The target is ribosomal protein S18 acetylase RimI from Anaerocolumna.

Target sequence: MSYTIRKLEMNEIDEALSLVWEVFLEFEAPNYPDEGIRTFENTIIKNEEFKNRISSGDQIMFGAFYRNRLIGIASISLRNHISLLFVHKDYHWKGVATSLFEHLLRDLKNRGIKKITVHSSRYGIPFYHKMGFKDLDVEQIKNGIPHTPMVYTD

Starting binder: MTREEESLLLYVAGQLLAEAREDPSLRKEARAILRRLVAKGIVEAWLYTYYVEIVESPEEKEEARRYIEEYFAEHPGSRAARRLKAKWRRALQ

Predicted structure:
Amino acid sequence: MSYTIRKLEMNEIDEALSLVWEVFLEFEAPNYPDEGIRTFENTIIKNEEFKNRISSGDQIMFGAFYRNRLIGIASISLRNHISLLFVHKDYHWKGVATSLFEHLLRDLKNRGIKKITVHSSRYGIPFYHKMGFKDLDVEQIKNGIPHTPMVYTD
Amino acid sequence: MTREEESLLLYVAGQLLAEAREDPSLRKEARAILRRLVAKGIVEAWLYTYYVEIVESPEEKEEARRYIEEYFAEHPGSRAARRLKAKWRRALQ
Repeated sequence: MSYTIRKLEMNEIDEALSLVWEVFLEFEAPNYPDEGIRTFENTIIKNEEFKNRISSGDQIMFGAFYRNRLIGIASISLRNHISLLFVHKDYHWKGVATSLFEHLLRDLKNRGIKKITVHSSRYGIPFYHKMGFKDLDVEQIKNGIPHTPMVYTD
Repeated sequence: MTREEESLLLYVAGQLLAEAREDPSLRKEARAILRRLVAKGIVEAWLYTYYVEIVESPEEKEEARRYIEEYFAEHPGSRAARRLKAKWRRALQ
């Protein structure tokens, strides 16, 4: 399967967040209390401040495109924290998430960065362990969202 | 099992279940792995998104309905969980 990865343009962010929301609702939200779902919606999906960080460059969002269709996204902060990594359901287990992560890693290594962090959902943990991330702590619950702090070191 | 070993088992199971949607020759093995995860108490809800697509017989569909109901009886969820269960029940008809 041939797809390309590139930085998203501002006019592509709403489509990217719609993809994130759809995948979140099926794969992460079923184990969340309603509070956690509202927290994710309010702090990511409907958060103008998050979008402002993208336009200012404090957050960088990459997309994977297959036949001009957005099929996955990754977002990372200037402090090298992965904030989002989501792949369209029809493209799960076809290497898209791995390619997005490798793109992030290559970009950061070119800038001398040696460490990447994430707060993983339960759904994401198997993927991040497979990529070589290690747990920094046990699972924590913040505002209804369970997350596990993890780190990748070059 | 260690946390990392459970994690790798879940990763492999997810991959096999997802592949079995497109390759029916993998379905018997994929269903057997899911049953093993249920028996060990380490199954995760997201695996059922794939599992419902590869069960075929009335017996397998009834088993899947039971697994899903038992999972959410032990892991009380949200409105999202109720909506997803309804979607899965429809897929299992």

Every structure and binding outcome here is computed, and nothing has been measured.

Problem: Suppose the binder carries Y11->F + T49->N. Y11 rests against the target's W93, P126, F127 and K130, while T49 contacts its F27 and hydrogen-bonds to E26. Is poorer binding predicted?

Solution: No, about the same, so the starting design remains the incumbent. F11 keeps the same partners, suggesting that the ring matters more than the hydroxyl. N49 bonds to E26's backbone.

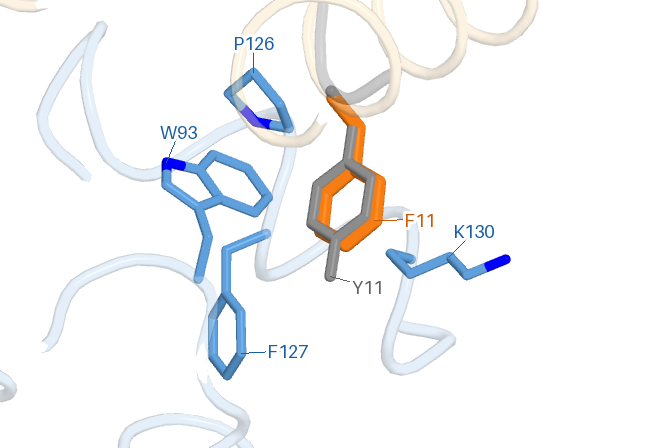
Y11->F beside the target's W93, P126, F127 and K130, with old side chains gray, new ones orange and target residues blue. Each close-up shows one of several predicted models, with close polar atoms joined by dashes; the description keeps to bonds found in a majority of the models.

Problem: The binder's loop residue S78 hydrogen-bonds to the target's backbone at A29 and Y32 and touches P33 and D34. Is S78->L worth pursuing?

Solution: No, it is predicted to bind worse. Leucine meets the target's N31 and Y32 but has no hydroxyl for those bonds, and the neighboring binder residue R79 loses its backbone bond to D34. This loop probably needs a small polar anchor.

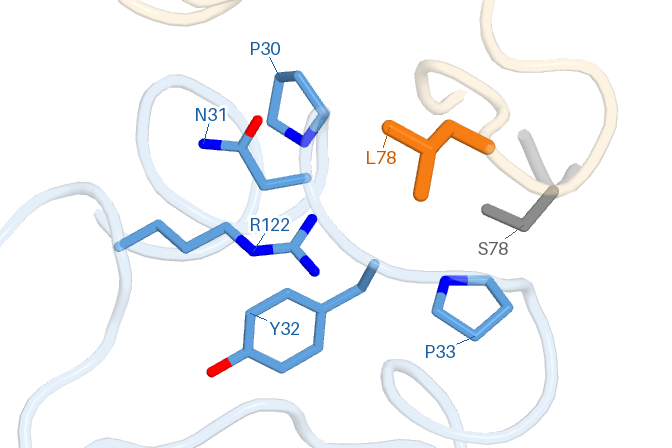
S78->L near the target's N31, Y32 and P33, with the old binder overlaid on the new pose.

Problem: S7, in the binder's first helix, touches and hydrogen-bonds to the target's H129. Is it correct that S7->Y outperforms the incumbent?

Solution: Incorrect; predicted binding is far worse, and the mutant has no reliable placement on the target. Tyrosine may be too bulky for this close approach.

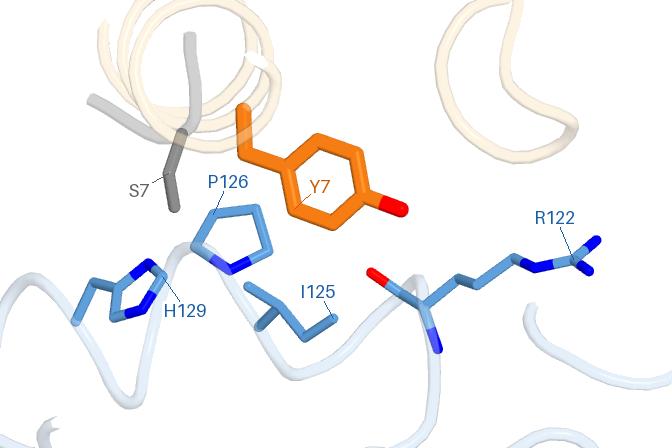
S7->Y overlaid on the incumbent's pose, near the target's I125, P126 and H129.

Problem: Suppose T49->S is made alone, in the binder's third helix, where threonine hydrogen-bonds to the target's E26 and contacts F27. Would binding suffer?

Solution: No, it is predicted to improve, and this mutant becomes the incumbent. Serine keeps those contacts, and the binder's K87 no longer lies near the target's similarly charged K89. Shedding a methyl while retaining the hydroxyl may ease the fit.

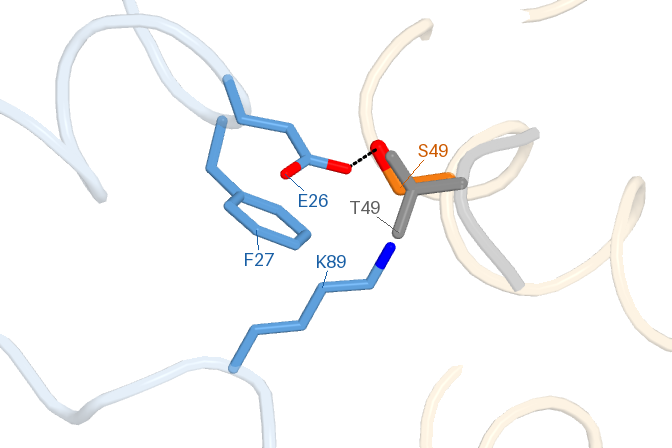
T49->S beside the target's E26, F27 and K89.

Problem: The binder's loop residue E44 grazes the target's N31 and R122, while S49 engages E26 and F27. Is E44->L + S49->D worth pursuing?

Solution: No, it is expected to bind far worse. L44 makes only glancing contacts, D49 puts negative charge beside the target's E26, and the binder's E53 loses its salt bridge to K89. Repulsion is plausible, though neither replacement is isolated.

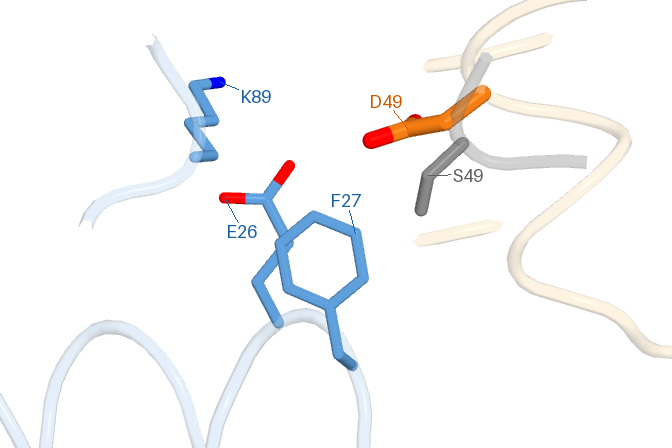
S49->D near the target's E26, F27 and K89.

Problem: W46, in the binder's third helix, lies against the target's W93 and Y123. Does W46->K outperform the incumbent?

Solution: No, it falls far short in prediction, with no convincing bound arrangement. A flexible, charged lysine probably cannot substitute for a broad ring among aromatic neighbors.

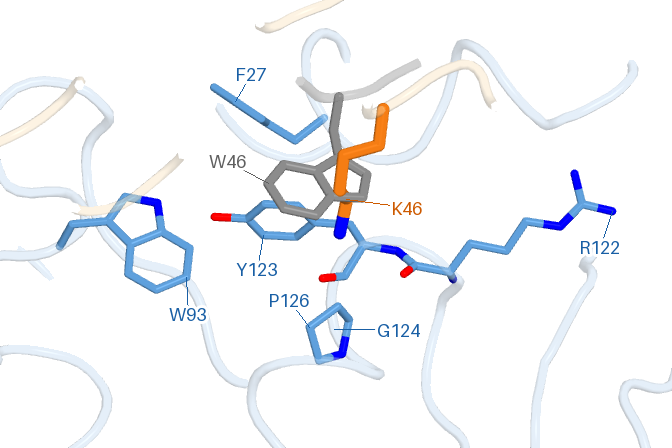
W46->K overlaid on the incumbent's pose, near the target's F27, W93 and Y123.

Problem: Suppose the binder's first helix carries L10->P + G14->E. L10 contacts the target's P126, and G14 just brushes W93. Would it bind more poorly?

Solution: Yes, much more poorly by prediction. P10 has no lasting target contact. E14 reaches the target's W93 and hydrogen-bonds to Y123, but the binder's W46 loses W93. Proline may distort the helix, glutamate may crowd the aromatics, or both.

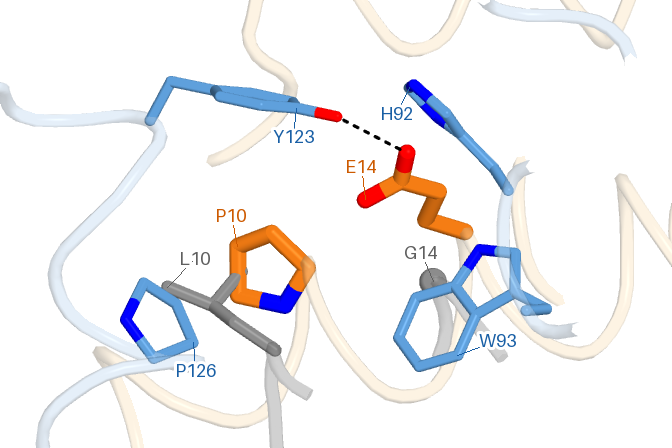
L10->P + G14->E near the target's W93, Y123 and P126.

Problem: In that same helix, Q15 leans on the target's W93, while E19 has no consistent partner. Is Q15->E + E19->R worth pursuing?

Solution: Yes, predicted binding improves, and both replacements join T49->S in the incumbent. E15 still touches W93, and R19 stays unengaged. Elsewhere, the binder's R21 gains contact with the target's K89 and a salt bridge to D90, and its R3 reaches H129. Being one turn apart, E15 and R19 might pair and steady the helix, but their contributions cannot be separated.

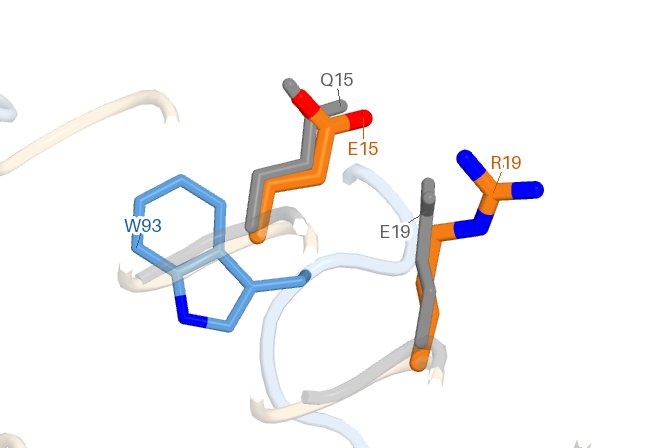
Q15->E + E19->R near the target's W93.

Problem: The binder's W46 now touches the target's F27, W93 and Y123. Is it correct that W46->Y outperforms the incumbent?

Solution: Incorrect; it is predicted to underperform. Tyrosine keeps F27 and Y123 but misses W93, and the binder's Y50 stops packing against W93 too. The smaller ring apparently cannot span all three.

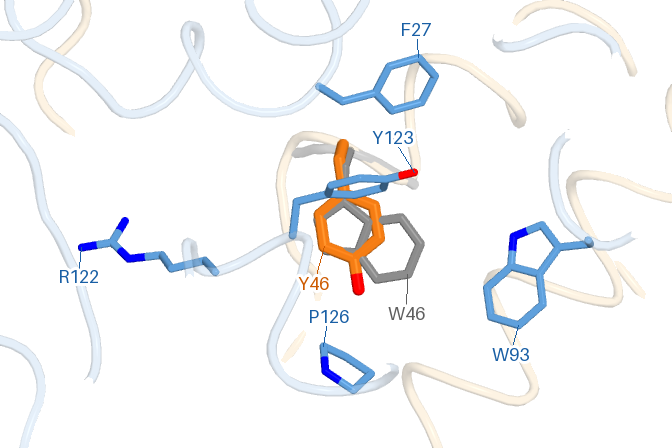
W46->Y among the target's F27, W93 and Y123.

Problem: Suppose the binder carries S49->A + L84->F. S49 contacts the target's F27 and hydrogen-bonds to E26 and, through backbone, K89. L84, in the fifth helix, rests on E26 and P30. Would binding weaken?

Solution: Yes, the predicted loss is large. A49 retains only F27, F84 retains only P30, and the binder's R21 loses K89 and D90. Both positions release the target's E26, a likely part of the cost.

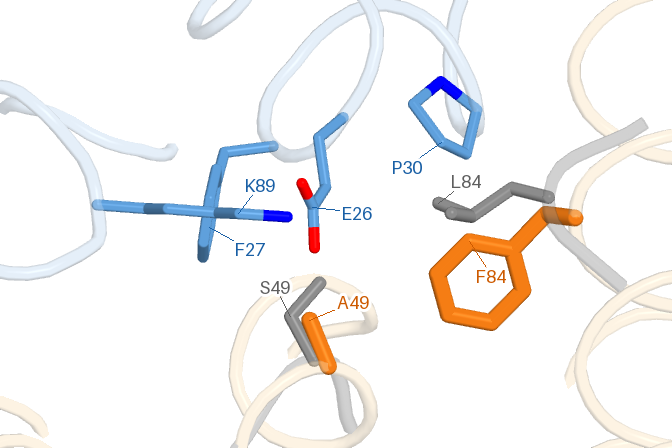
S49->A + L84->F around the target's E26, F27, P30 and K89.

Problem: A86, in the binder's fifth helix, makes no regular contact with the target. Is A86->E worth pursuing?

Solution: No, modelled binding is worse. E86 also has no steady target partner, so the contacts do not explain the decline.

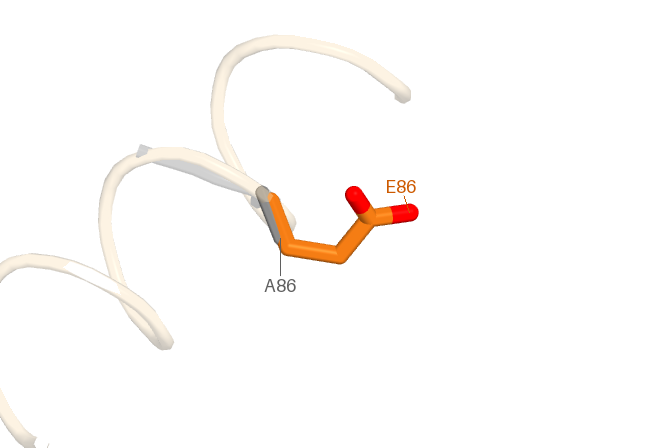
A86->E, with no target residue close enough to draw.

Problem: The binder's G14 now makes a backbone hydrogen bond with the target's W93. Does G14->A outperform the incumbent?

Solution: No, predicted performance is on par, and glycine stays. Alanine packs against W93 in place of that bond, while the binder's Y50 loses its packing there. The gains and losses may cancel.

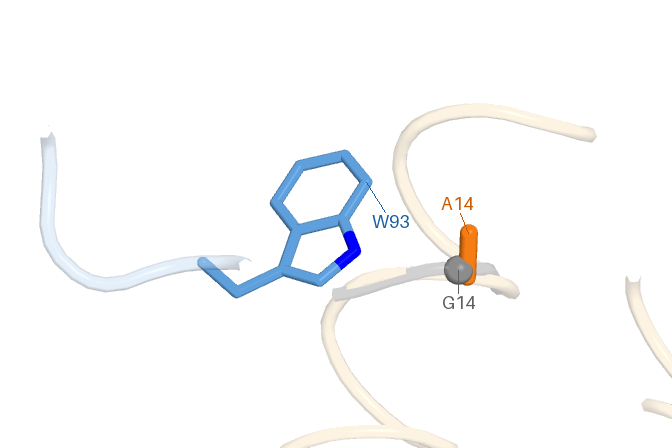
G14->A beside the target's W93.

Problem: Suppose L84->F is made alone, replacing the binder leucine that touches the target's E26 and P30. Would this be a poorer binder?

Solution: Yes, a poorer one in prediction. F84 keeps only P30, and the binder's R21 and S49 lose their links to the target's K89, with R21 also releasing D90. The rigid ring may shift the fit. The drop is smaller than with S49->A included, suggesting that serine's hydroxyl matters too.

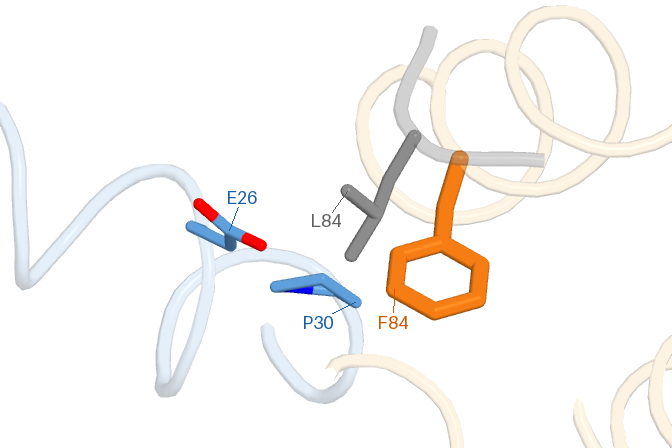
L84->F beside the target's E26 and P30.

Problem: The binder's E15 contacts the target's W93, while A45, in the third helix, skims P30 and N31. Is E15->D + A45->G worth pursuing?

Solution: No, it is expected to bind worse. D15 still meets W93, and G45 has no stable contact. Both new residues favor helices less than the old ones, which could explain the decline, though neither is tested alone.

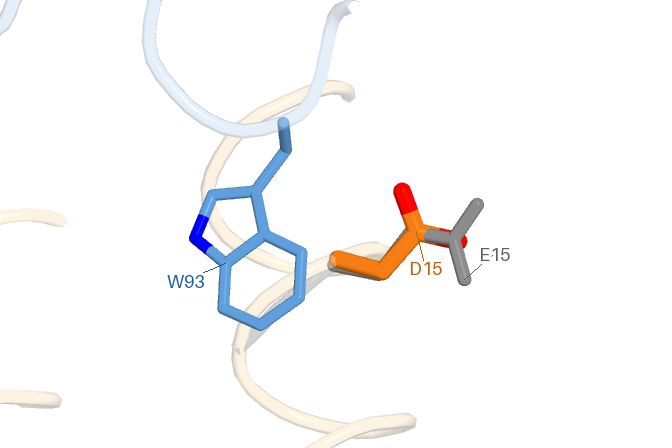
E15->D beside the target's W93.

Problem: Is it correct that W46->Q outperforms the incumbent, whose tryptophan spans the target's F27, W93 and Y123?

Solution: Incorrect; predicted binding is far worse, and no dependable pose emerges. Since neutral glutamine fares like lysine, while tyrosine costs less, lost aromatic surface is the likely cause.

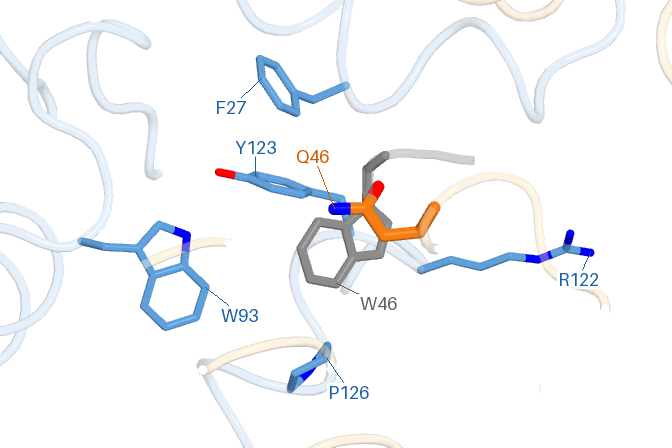
W46->Q overlaid on the incumbent's pose, near the target's F27, W93 and Y123.

The best design carries Q15->E + E19->R + T49->S. It is predicted to bind far better than the start, with a confidently modelled interface.

Final binder: MTREEESLLLYVAGELLARAREDPSLRKEARAILRRLVAKGIVEAWLYSYYVEIVESPEEKEEARRYIEEYFAEHPGSRAARRLKAKWRRALQ

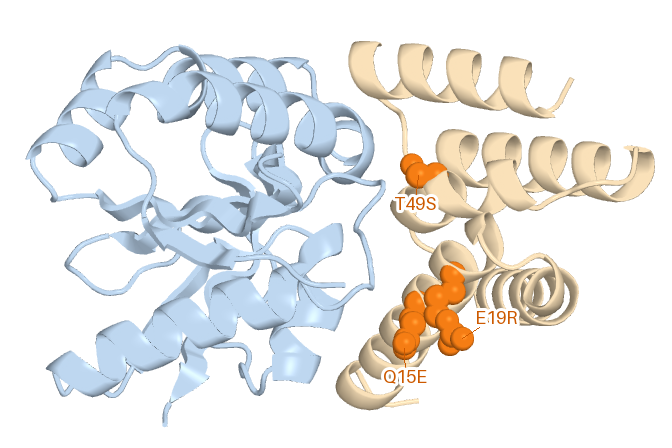
The final complex, with the target pale blue, the binder pale orange and the changed side chains as orange spheres.

The predictions favor aromatic packing around the target's W93. Binder position 46 does best as tryptophan, reaching F27, W93 and Y123, alongside Y50 and a ring at 11. Small hydroxyl side chains suit the close polar contacts: serine at binder positions 7, 49 and 78, facing the target's H129, E26 and Y32 backbone respectively. Binder position 14 accepts glycine or alanine, leucine is preferred to phenylalanine at 84, and E15 with R19 is favored as a pair.

Salt bridges complete the modelled interface, from the binder's R3, R21, E22, E53, R79 and K87 to the target's D135, D90, K94, K89, D34 and E26 respectively, though none of these binder residues is varied.

The predictions discourage bulky replacements at binder positions 7 and 78, smaller or nonaromatic ones at 46, and glutamate at 86. On the evidence of paired replacements only, they also disfavor aspartate facing the target's E26, and proline or glycine introduced into the binder's helices.